# Fitting a minibinder to a bacterial histidine kinase

The binder covers a patch of a bacterial histidine kinase where helices meet an extended loop. Prolines, aliphatic side chains and a tyrosine make much of this surface hydrophobic, with charged residues alongside.

Target sequence, possibly a single domain of the kinase: MNKLKEFQSAKDVMSKKVILIDGMASAKEAVEIMRKEKVGALIVKKRHQQDACGIVNVHDFIKGVTLQDKTSEEVNVFEIMTKPVISVPANMDAKYVASLLTNVGIRMAPVEENGEYIGMISLSDLIIENLLF

Starting minibinder, 66 residues: DLDNKEAVAKDFKPEGNQMLYVVARRKGSIDDVEFIVVGPPSVSEKDIEEAKKEVLKKYKEFWKNR

Backbone model:
């Protein structure tokens, strides 16, 4: 055991703001919510109890709307979201959170504890909060 | 990026500060699965293989229903 190594969990690092959106919302509505709430991603609600949540971020809007020459009004969130969302447990070591996000190729994930999303964690949060440097 | 939409994550066997996480990600066809394994180097290969089997089961159940 590394007694001198300071442990920091996903919960210690996360932003506590989690914003949910219905998958039937338009991309325009989603961007407006992201702007208002000042968040980089939205969690997409389950359609039913055995369903999974999704996630939508800036890249999804670029790829699914802008680069497709569509209007933000005519595209629904469910069409461009990533589902199922990859979450990280609250007690996961922040170093391994960074490894997971990098290896999967995503920059942000919800933090899960007791079946609930209690926050959001991103690669930028891990670096800027001086947790890995 | 599109490969992440259908991944299944599993939290596996924390003891103290140690965790093993395995994600099964679809690379194309449903049968083409990539495993991403994250955890301390002290985790045994046996534990990793058991975790992959559990995640694969959840992966197959997820795709069976779609």
């Amino acid at each position: 055991m590394n007694k001198l190594k300071e442990f920091q969990s996903a919960k210690d690092v996360m932003s506590k703001k989690v914003i949910l959106i219905d998958g039937m919302a338009s991309a325009k509505e989603a961007v407006e919510i992201m702007r208002k709430e000042k968040v980089g991603a939205l969690i997409v609600k389950k359609r039913h109890q055995q369903d999974a949540c999704g996630i939508v971020n800036v890249h999804d809007f670029i790829k699914g709307v802008t680069l497709q020459d569509k209007t933000s009004e005519e595209v629904n969130v469910f069409e461009i979201m990533t589902k199922p969302v990859i979450s990280v447990p609250a007690n996961m070591d922040a170093k391994y959170v960074a490894s997971l996000l990098t290896n999967v190729g995503i920059r942000m994930a919800p933090v899960e504890e007791n079946g609930e999303y209690i926050g959001m964690i991103s690669l930028s949060d891990l670096i800027i909060e001086n947790l890995l440097f | 990026d599109l490969d992440n939409k259908e991944a299944v994550a599993k939290d596996f066997k924390p003891e103290g500060n140690q965790m093993l996480y395995v994600v099964a990600r679809r690379k194309g066809s449903i049968d083409d699965v990539e495993f991403i394994v994250v955890g301390p180097p002290s985790v045994s290969e046996k534990d990793i293989e058991e975790a992959k089997k559990e995640v694969l089961k959840k992966y197959k159940e997820f795709w069976k229903n779609r």

All structures and outcomes here are computed rather than measured, and may not reflect real binding. Each mutant is made from the best design so far, called the parent, and substitutions always refer to the binder.

## Mutant 1

Computationally, the binder carrying Glu6Gln, Asn17Gln and Gly39Lys binds comparably to the parent, which is retained. Binder Gln6 only grazes target Pro84, position 17 still has no steady partner, and Lys39 brushes target Tyr96 as glycine did. These positions may be too peripheral to matter much here.

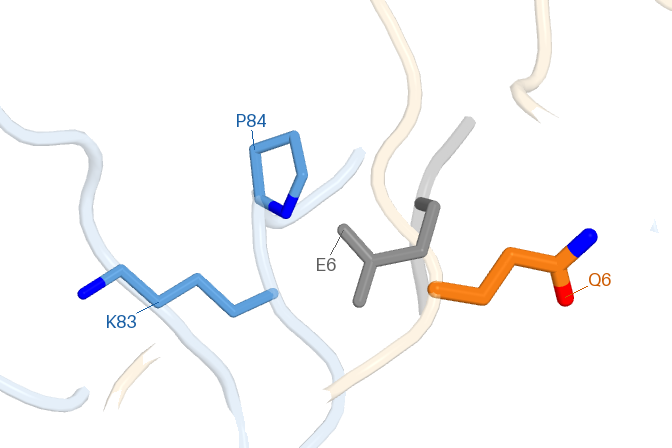
Glu6Gln is shown with the old side chain in gray, the new one in orange, and target Lys83 and Pro84 in blue. The close-ups each come from a single predicted structure, whose polar contacts are dashed; the text counts only contacts that most of the models share.

## Mutant 2

Asn4His, Ile36His and Gly39Ile, placed in the parent, shift predicted binding unfavorably. The mutant cannot be placed reliably on the target. Of the replaced residues, only Ile36 packs firmly, against target Asn103 and Val104, so the more polar histidine there is a reasonable suspect.

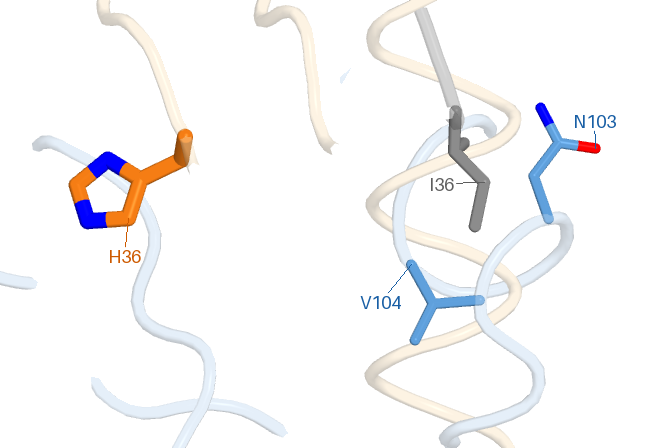
Ile36His is laid onto the parent's pose beside target Asn103 and Val104.

## Mutant 3

For Asp11Glu with Arg25Asn, the predicted outcome is a loss of affinity. No dependable pose emerges. The parent's Arg25 lies against target Val104 and hydrogen bonds to its backbone, which the shorter asparagine may not reach; Asp11 only skims target Pro89.

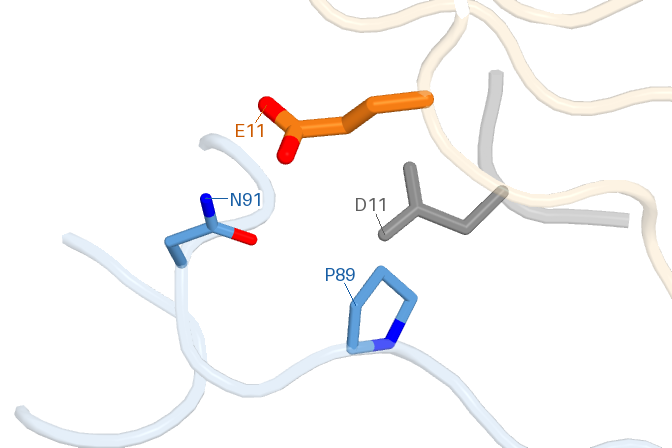
Asp11Glu is laid onto the parent's pose near target Pro89 and Asn91.

## Mutant 4

The binder carrying Gly39Lys, Pro40Asp and Trp63Phe is computed to bind far more favorably, and becomes the parent. In a binder loop, Asp40 hydrogen bonds to target Tyr96, where proline simply packed. On the binder's helix, Phe63 settles against target Pro84, whereas tryptophan had no steady contact. Binder Val8 also meets that proline, and Leu2 meets target Gly105.

Aromatic faces pack well against proline, and the smaller ring may fit better here. Since Gly39Lys also appears in the neutral mutant 1, the other two substitutions are likelier contributors.

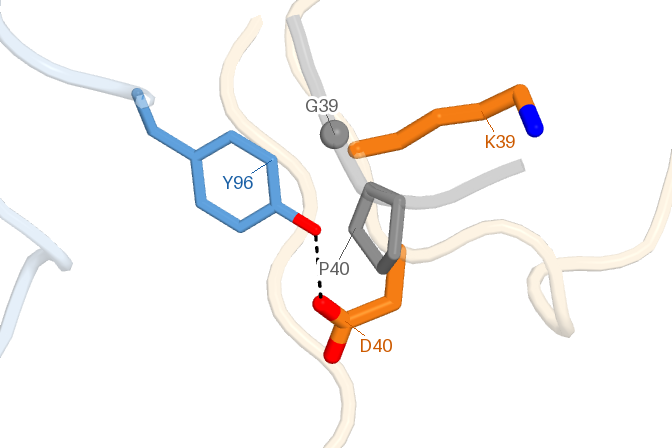
Pro40Asp and Gly39Lys are shown with target Tyr96.

## Mutant 5

Introducing Met19Leu, Ile36Lys and Asp40His weakens predicted binding greatly. The pose becomes uncertain. All three replaced residues engage the target: Met19 at Met92 and Tyr96, Ile36 at Asn103 and Val104, and Asp40 at Tyr96. Disturbing any of these could contribute.

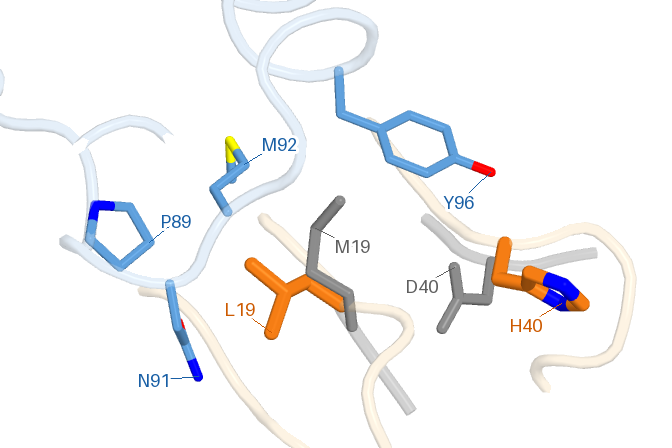
Met19Leu and Asp40His appear with target Pro89, Asn91, Met92 and Tyr96.

## Mutant 6

For Asp1Gln, Lys39Val and Asp40Val, the prediction is a large loss of affinity. Binder Val40 rests against target Tyr96 but cannot hydrogen bond as aspartate does, and binder Leu2 and Val8 lose their packing. Positions 1 and 39 have only marginal contacts to lose, pointing tentatively to the missing carboxylate at 40.

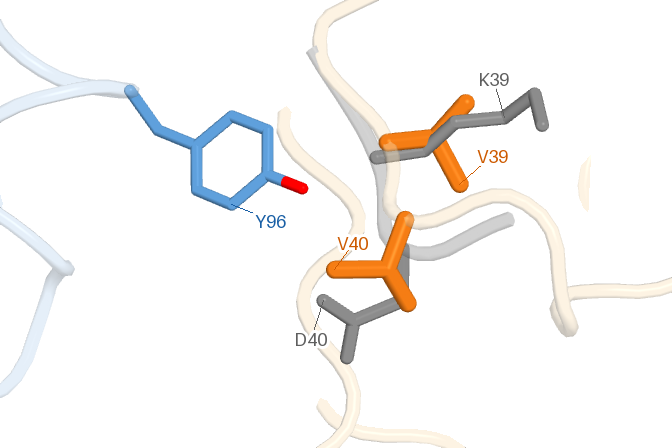
Asp40Val and Lys39Val are drawn beside target Tyr96.

## Mutant 7

Computationally, the binder with Val38Gln, Lys39Gln and Phe63Met binds far less favorably than the parent. Its placement is unresolved. Glutamine may be too polar for Val38's seat on target Tyr96 and Leu100, and methionine lacks the flat ring that Phe63 offers target Pro84.

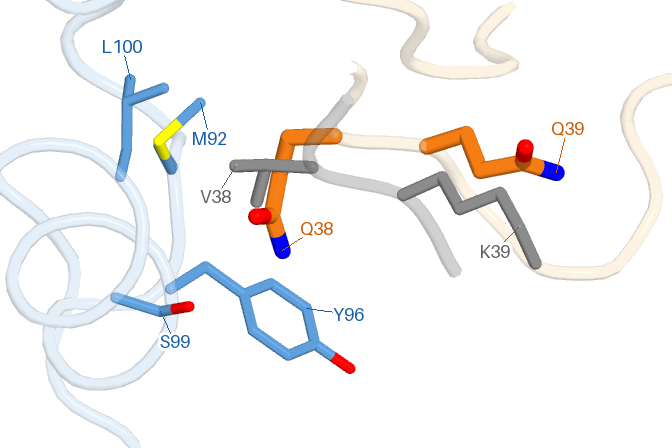
Val38Gln and Lys39Gln appear with target Met92, Tyr96, Ser99 and Leu100.

## Mutant 8

Asp3Tyr, Lys5Tyr and Ile36Val together shift predicted binding sharply for the worse. The binder moves, with Tyr3 packing against target Arg47, Phe78, Met81 and Lys83, and Tyr5 forming a backbone hydrogen bond with that lysine. Val36 keeps isoleucine's partners. However, the salt bridge from binder Lys5 to target Asp60 disappears, along with packing by binder Leu2, Val8 and Val23. The new contacts apparently cannot compensate.

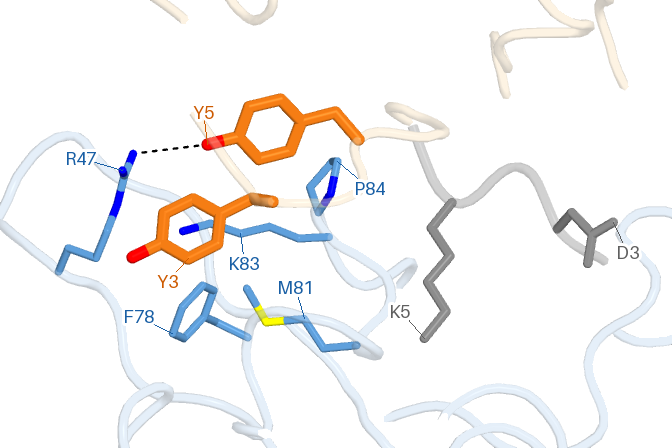
Lys5Tyr and Asp3Tyr appear with target Arg47, Phe78, Met81 and Lys83, with the parent laid onto the new pose.

## Mutant 9

For Leu2Ser with Phe63Tyr, the expected outcome is a large drop in affinity. There is no trustworthy pose to inspect. Serine may forfeit leucine's packing against target Gly105, or tyrosine's added hydroxyl may fit poorly near target Pro84.

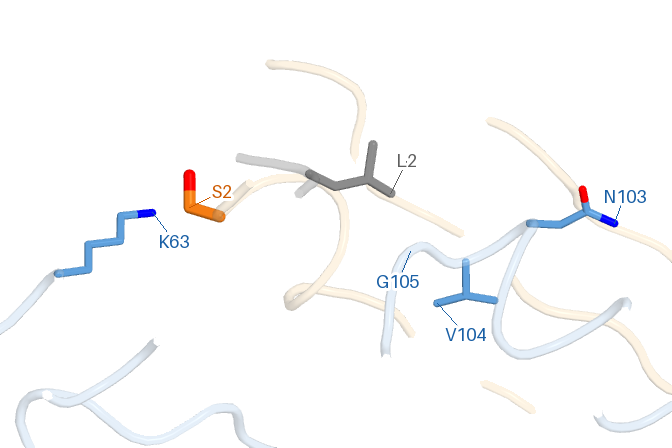
Leu2Ser is laid onto the parent's pose near target Lys63, Asn103, Val104 and Gly105.

## Mutant 10

The binder carrying Ala7Arg and Asp40Glu is predicted to bind far more favorably, and becomes the parent. On the binder's first strand, alanine only grazed target Pro84 and Ile86; arginine lies against target Ile86 and Val104, plausibly using its long hydrocarbon stem. Binder Val38 regains target Ser99, while Val23 loses target Val104.

Binder Glu40 merely brushes target Tyr96, so the earlier hydrogen bond appears dispensable here. Negative charge may be the more useful property at this position.

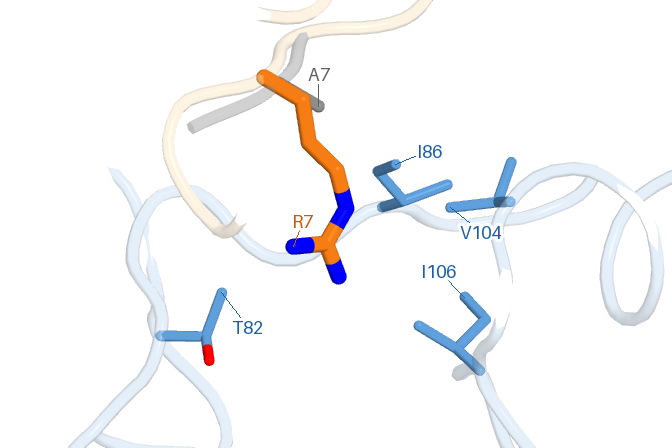
Ala7Arg is shown with target Thr82, Ile86, Val104 and Ile106.

## Mutant 11

Ala9Gly and Asp11His, placed in the parent, shift predicted binding favorably, and both are carried forward. Binder Gly9 gives up most of alanine's contact with target Ile86, while His11 packs against target Pro89 as aspartate did. Binder Val23 replaces Arg7 on target Val104, and binder Arg66 no longer sits close to target Arg47. Reduced charge repulsion may help, but the contacts do not clearly explain the gain.

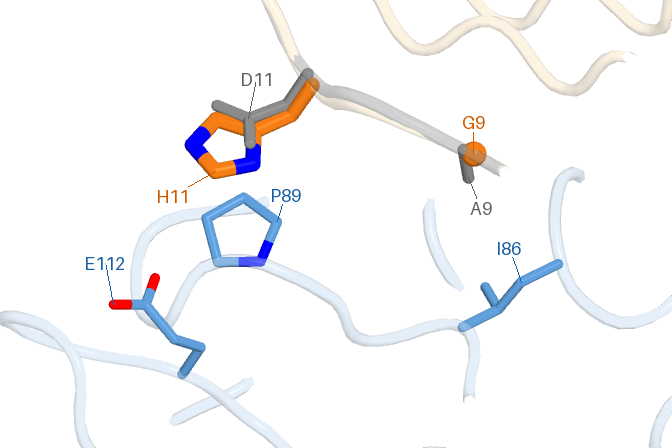
Asp11His and Ala9Gly appear with target Ile86, Pro89 and Glu112.

## Mutant 12

For Lys5Ser with Val38Asp, the predicted outcome is a large loss of affinity. The parent's Lys5 forms a salt bridge with target Asp60, hydrogen bonds to the backbone of target Ile80 and packs against target Thr82; serine only skims that threonine. Binder Asp38 keeps valine's partners and adds a hydrogen bond to target Ser99, but placing a charge against target Leu100 is probably costly.

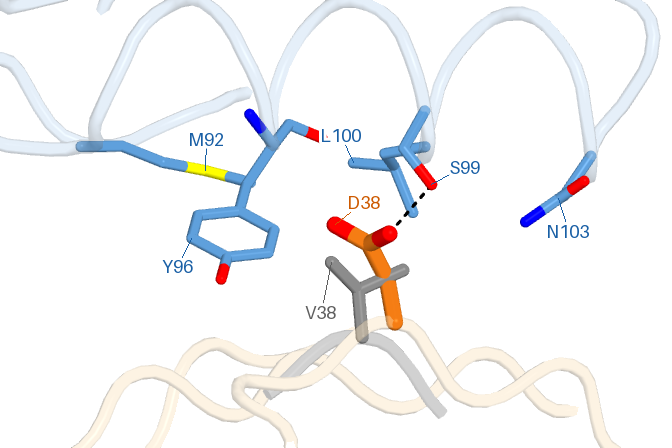
Val38Asp is drawn with target Tyr96, Ser99 and Leu100.

## Mutant 13

Computationally, the binder with Arg7Ala and His11Leu binds far less favorably than the parent. Binder Leu11 still meets target Pro89, but Ala7 retains little contact with target Ile86, consistent with a need for length there. Binder Lys5, though unchanged, also loses its partners: substitutions can affect contacts well beyond their own.

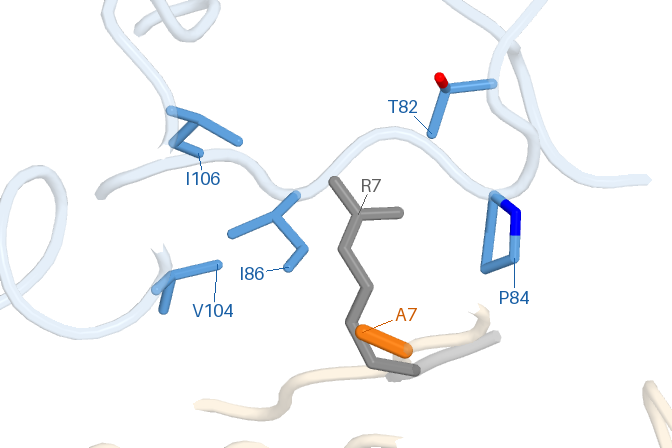
Arg7Ala is shown with target Pro84, Ile86 and Val104.

## Mutant 14

Introducing Met19Trp, Tyr21Val and Ile36Ser greatly weakens modelled binding. Binder Trp19 adds packing against target Asn91, and His11 gains hydrogen bonds. However, Val21 cannot reproduce tyrosine's hydrogen bond to the backbone of target Ser87, and Ser36 scarcely reaches target Asn103 and Val104. These losses may outweigh the additions.

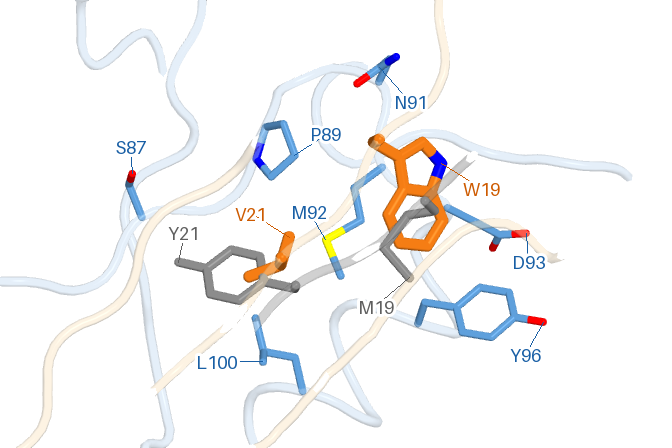
Tyr21Val and Met19Trp appear with target Ser87, Asn91, Met92, Tyr96 and Leu100.

## Mutant 15

For Tyr21Thr with Phe62His, the prediction is a steep fall in affinity. No convincing pose results. Threonine is probably too short to span target Ser87, Met92 and Leu100 as Tyr21 does, and histidine is a more polar substitute for Phe62 against target Lys83 and Pro84.

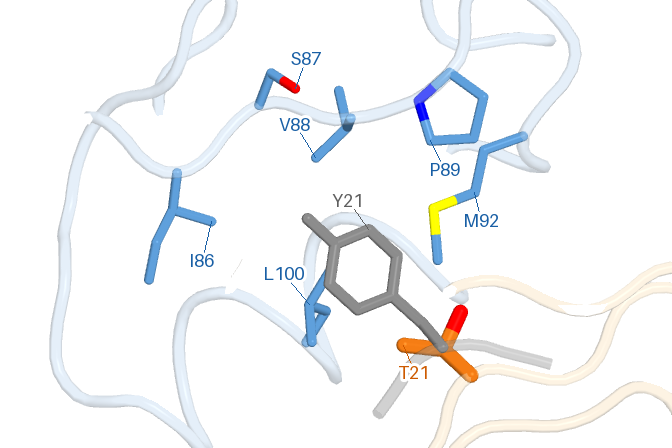
Tyr21Thr is drawn with target Ser87, Pro89, Met92 and Leu100.

## Mutant 16

The binder carrying His11Ile, Arg25Leu and Phe63Trp is computed to bind far less favorably than the parent. Its pose shifts: Ile11 leaves target Pro89, Leu25 lacks arginine's hydrogen bond to target Val104, and Trp63 again finds no steady partner. Binder Lys5 also disengages, so the damage cannot be assigned to one site.

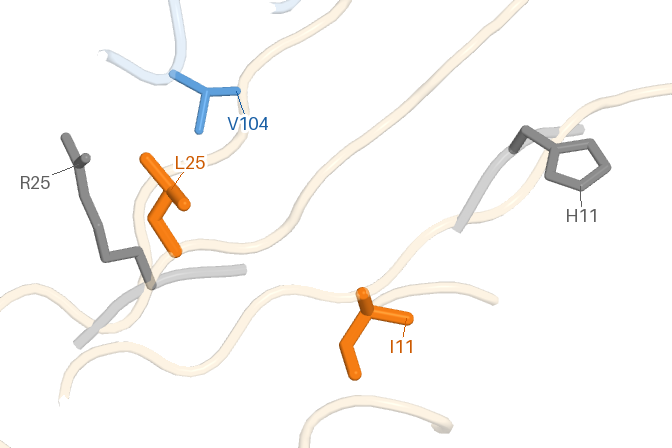
His11Ile and Arg25Leu appear with target Val104, with the parent laid onto the new pose.

## Mutant 17

Lys13Val and Tyr21Met, placed in the parent, shift predicted binding unfavorably. Binder Met21 keeps contact with target Leu100 but loses target Met92 and the hydrogen bond to target Ser87. Because binder Lys13 only brushes target Asn91, removing the tyrosine is the likelier cause.

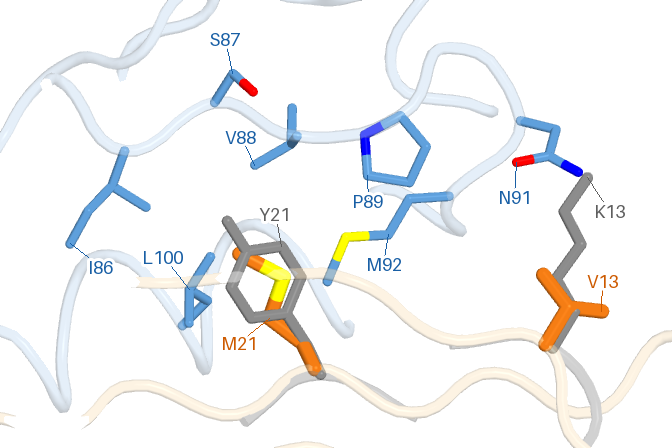
Tyr21Met and Lys13Val are shown with target Ser87, Asn91, Met92 and Leu100.

## Mutant 18

For Gly9Arg, Ile36Val and Lys39Leu, the expected outcome is a large loss of affinity. The binder's position is uncertain, leaving the cause open. Arginine might crowd target Ile86, while the shorter valine may cover target Asn103 and Val104 less well, although it reaches both in mutant 8.

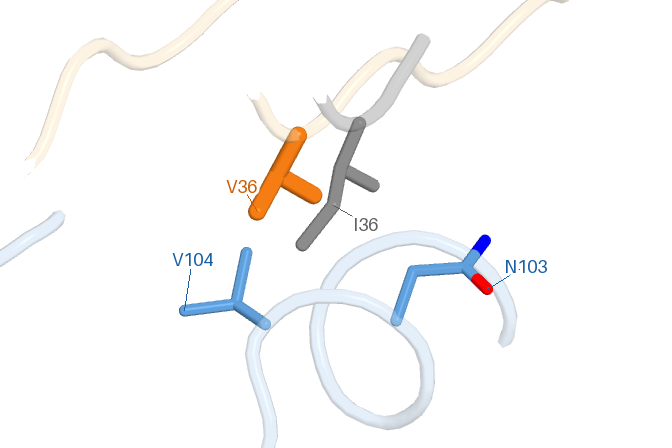
Ile36Val is drawn beside target Asn103 and Val104.

## Mutant 19

Computationally, the binder with Lys5Leu and Val38Phe binds far less favorably than the parent. Uncharged Leu5 keeps none of lysine's contacts. Binder Phe38 trades target Tyr96 for Asn103, while binder Met19 and Val23 lose target Met92 and Ile86, respectively. The larger ring may disturb the neighboring strand's fit.

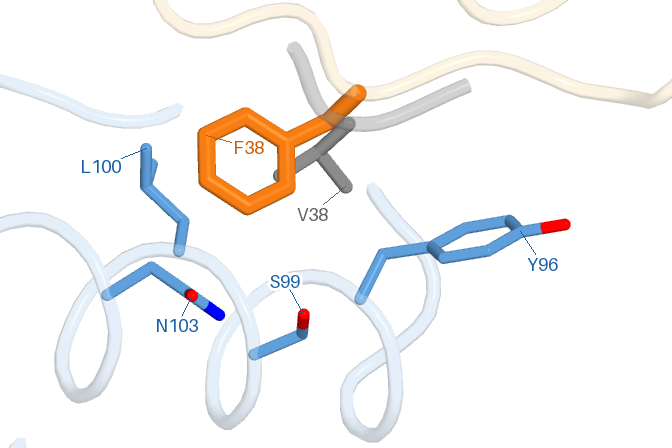
Val38Phe appears with target Tyr96, Ser99, Leu100 and Asn103.

## The final design

The best design is mutant 11, predicted to bind far better than the start. It carries Ala7Arg, Ala9Gly, Asp11His, Gly39Lys, Pro40Glu and Trp63Phe.

Final sequence: DLDNKERVGKHFKPEGNQMLYVVARRKGSIDDVEFIVVKEPSVSEKDIEEAKKEVLKKYKEFFKNR

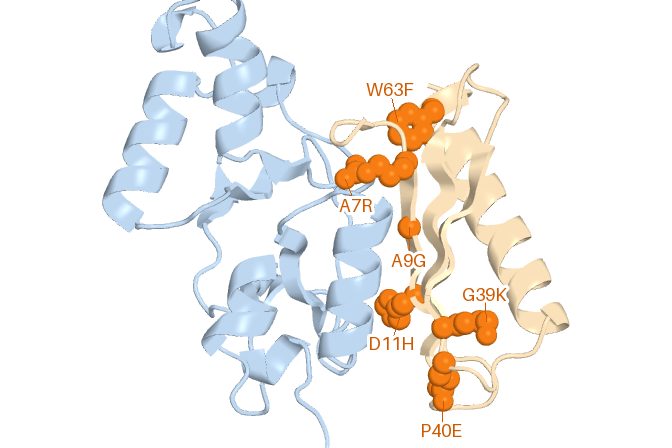
The final complex shows the target in pale blue and the binder in pale orange, with side chains that differ from the start as orange spheres.

## What this target wants from a binder

Every mutant combines substitutions, so preferences at single positions remain inferences. Against the target's helical Tyr96, Leu100 and Val104, the predictions favor hydrophobic strand residues of matching size: binder Met19, Val23, Ile36 and Val38. Along the target's loop, they favor binder Val8, Phe62 and Phe63 around target Pro84, the long Arg7 over target Ile86, and His11 against target Pro89, together with a small residue at position 9.

The favored polar contacts come from side chains with reach. Binder Lys5 links target Asp60 and the Ile80 backbone, while binder Tyr21 and Arg25 hydrogen bond to the target backbone at Ser87 and Val104, respectively. Binder Asp3 pairs with target Lys63, and an acidic residue suits binder position 40 beside target Tyr96.

The predictions disfavor binders that give up Lys5, Tyr21 or Arg25, put polar groups at 36 or 38, shrink 36, enlarge 38, or replace Phe63, even with another aromatic residue. Preserving these contacts fares better than trading them for new ones.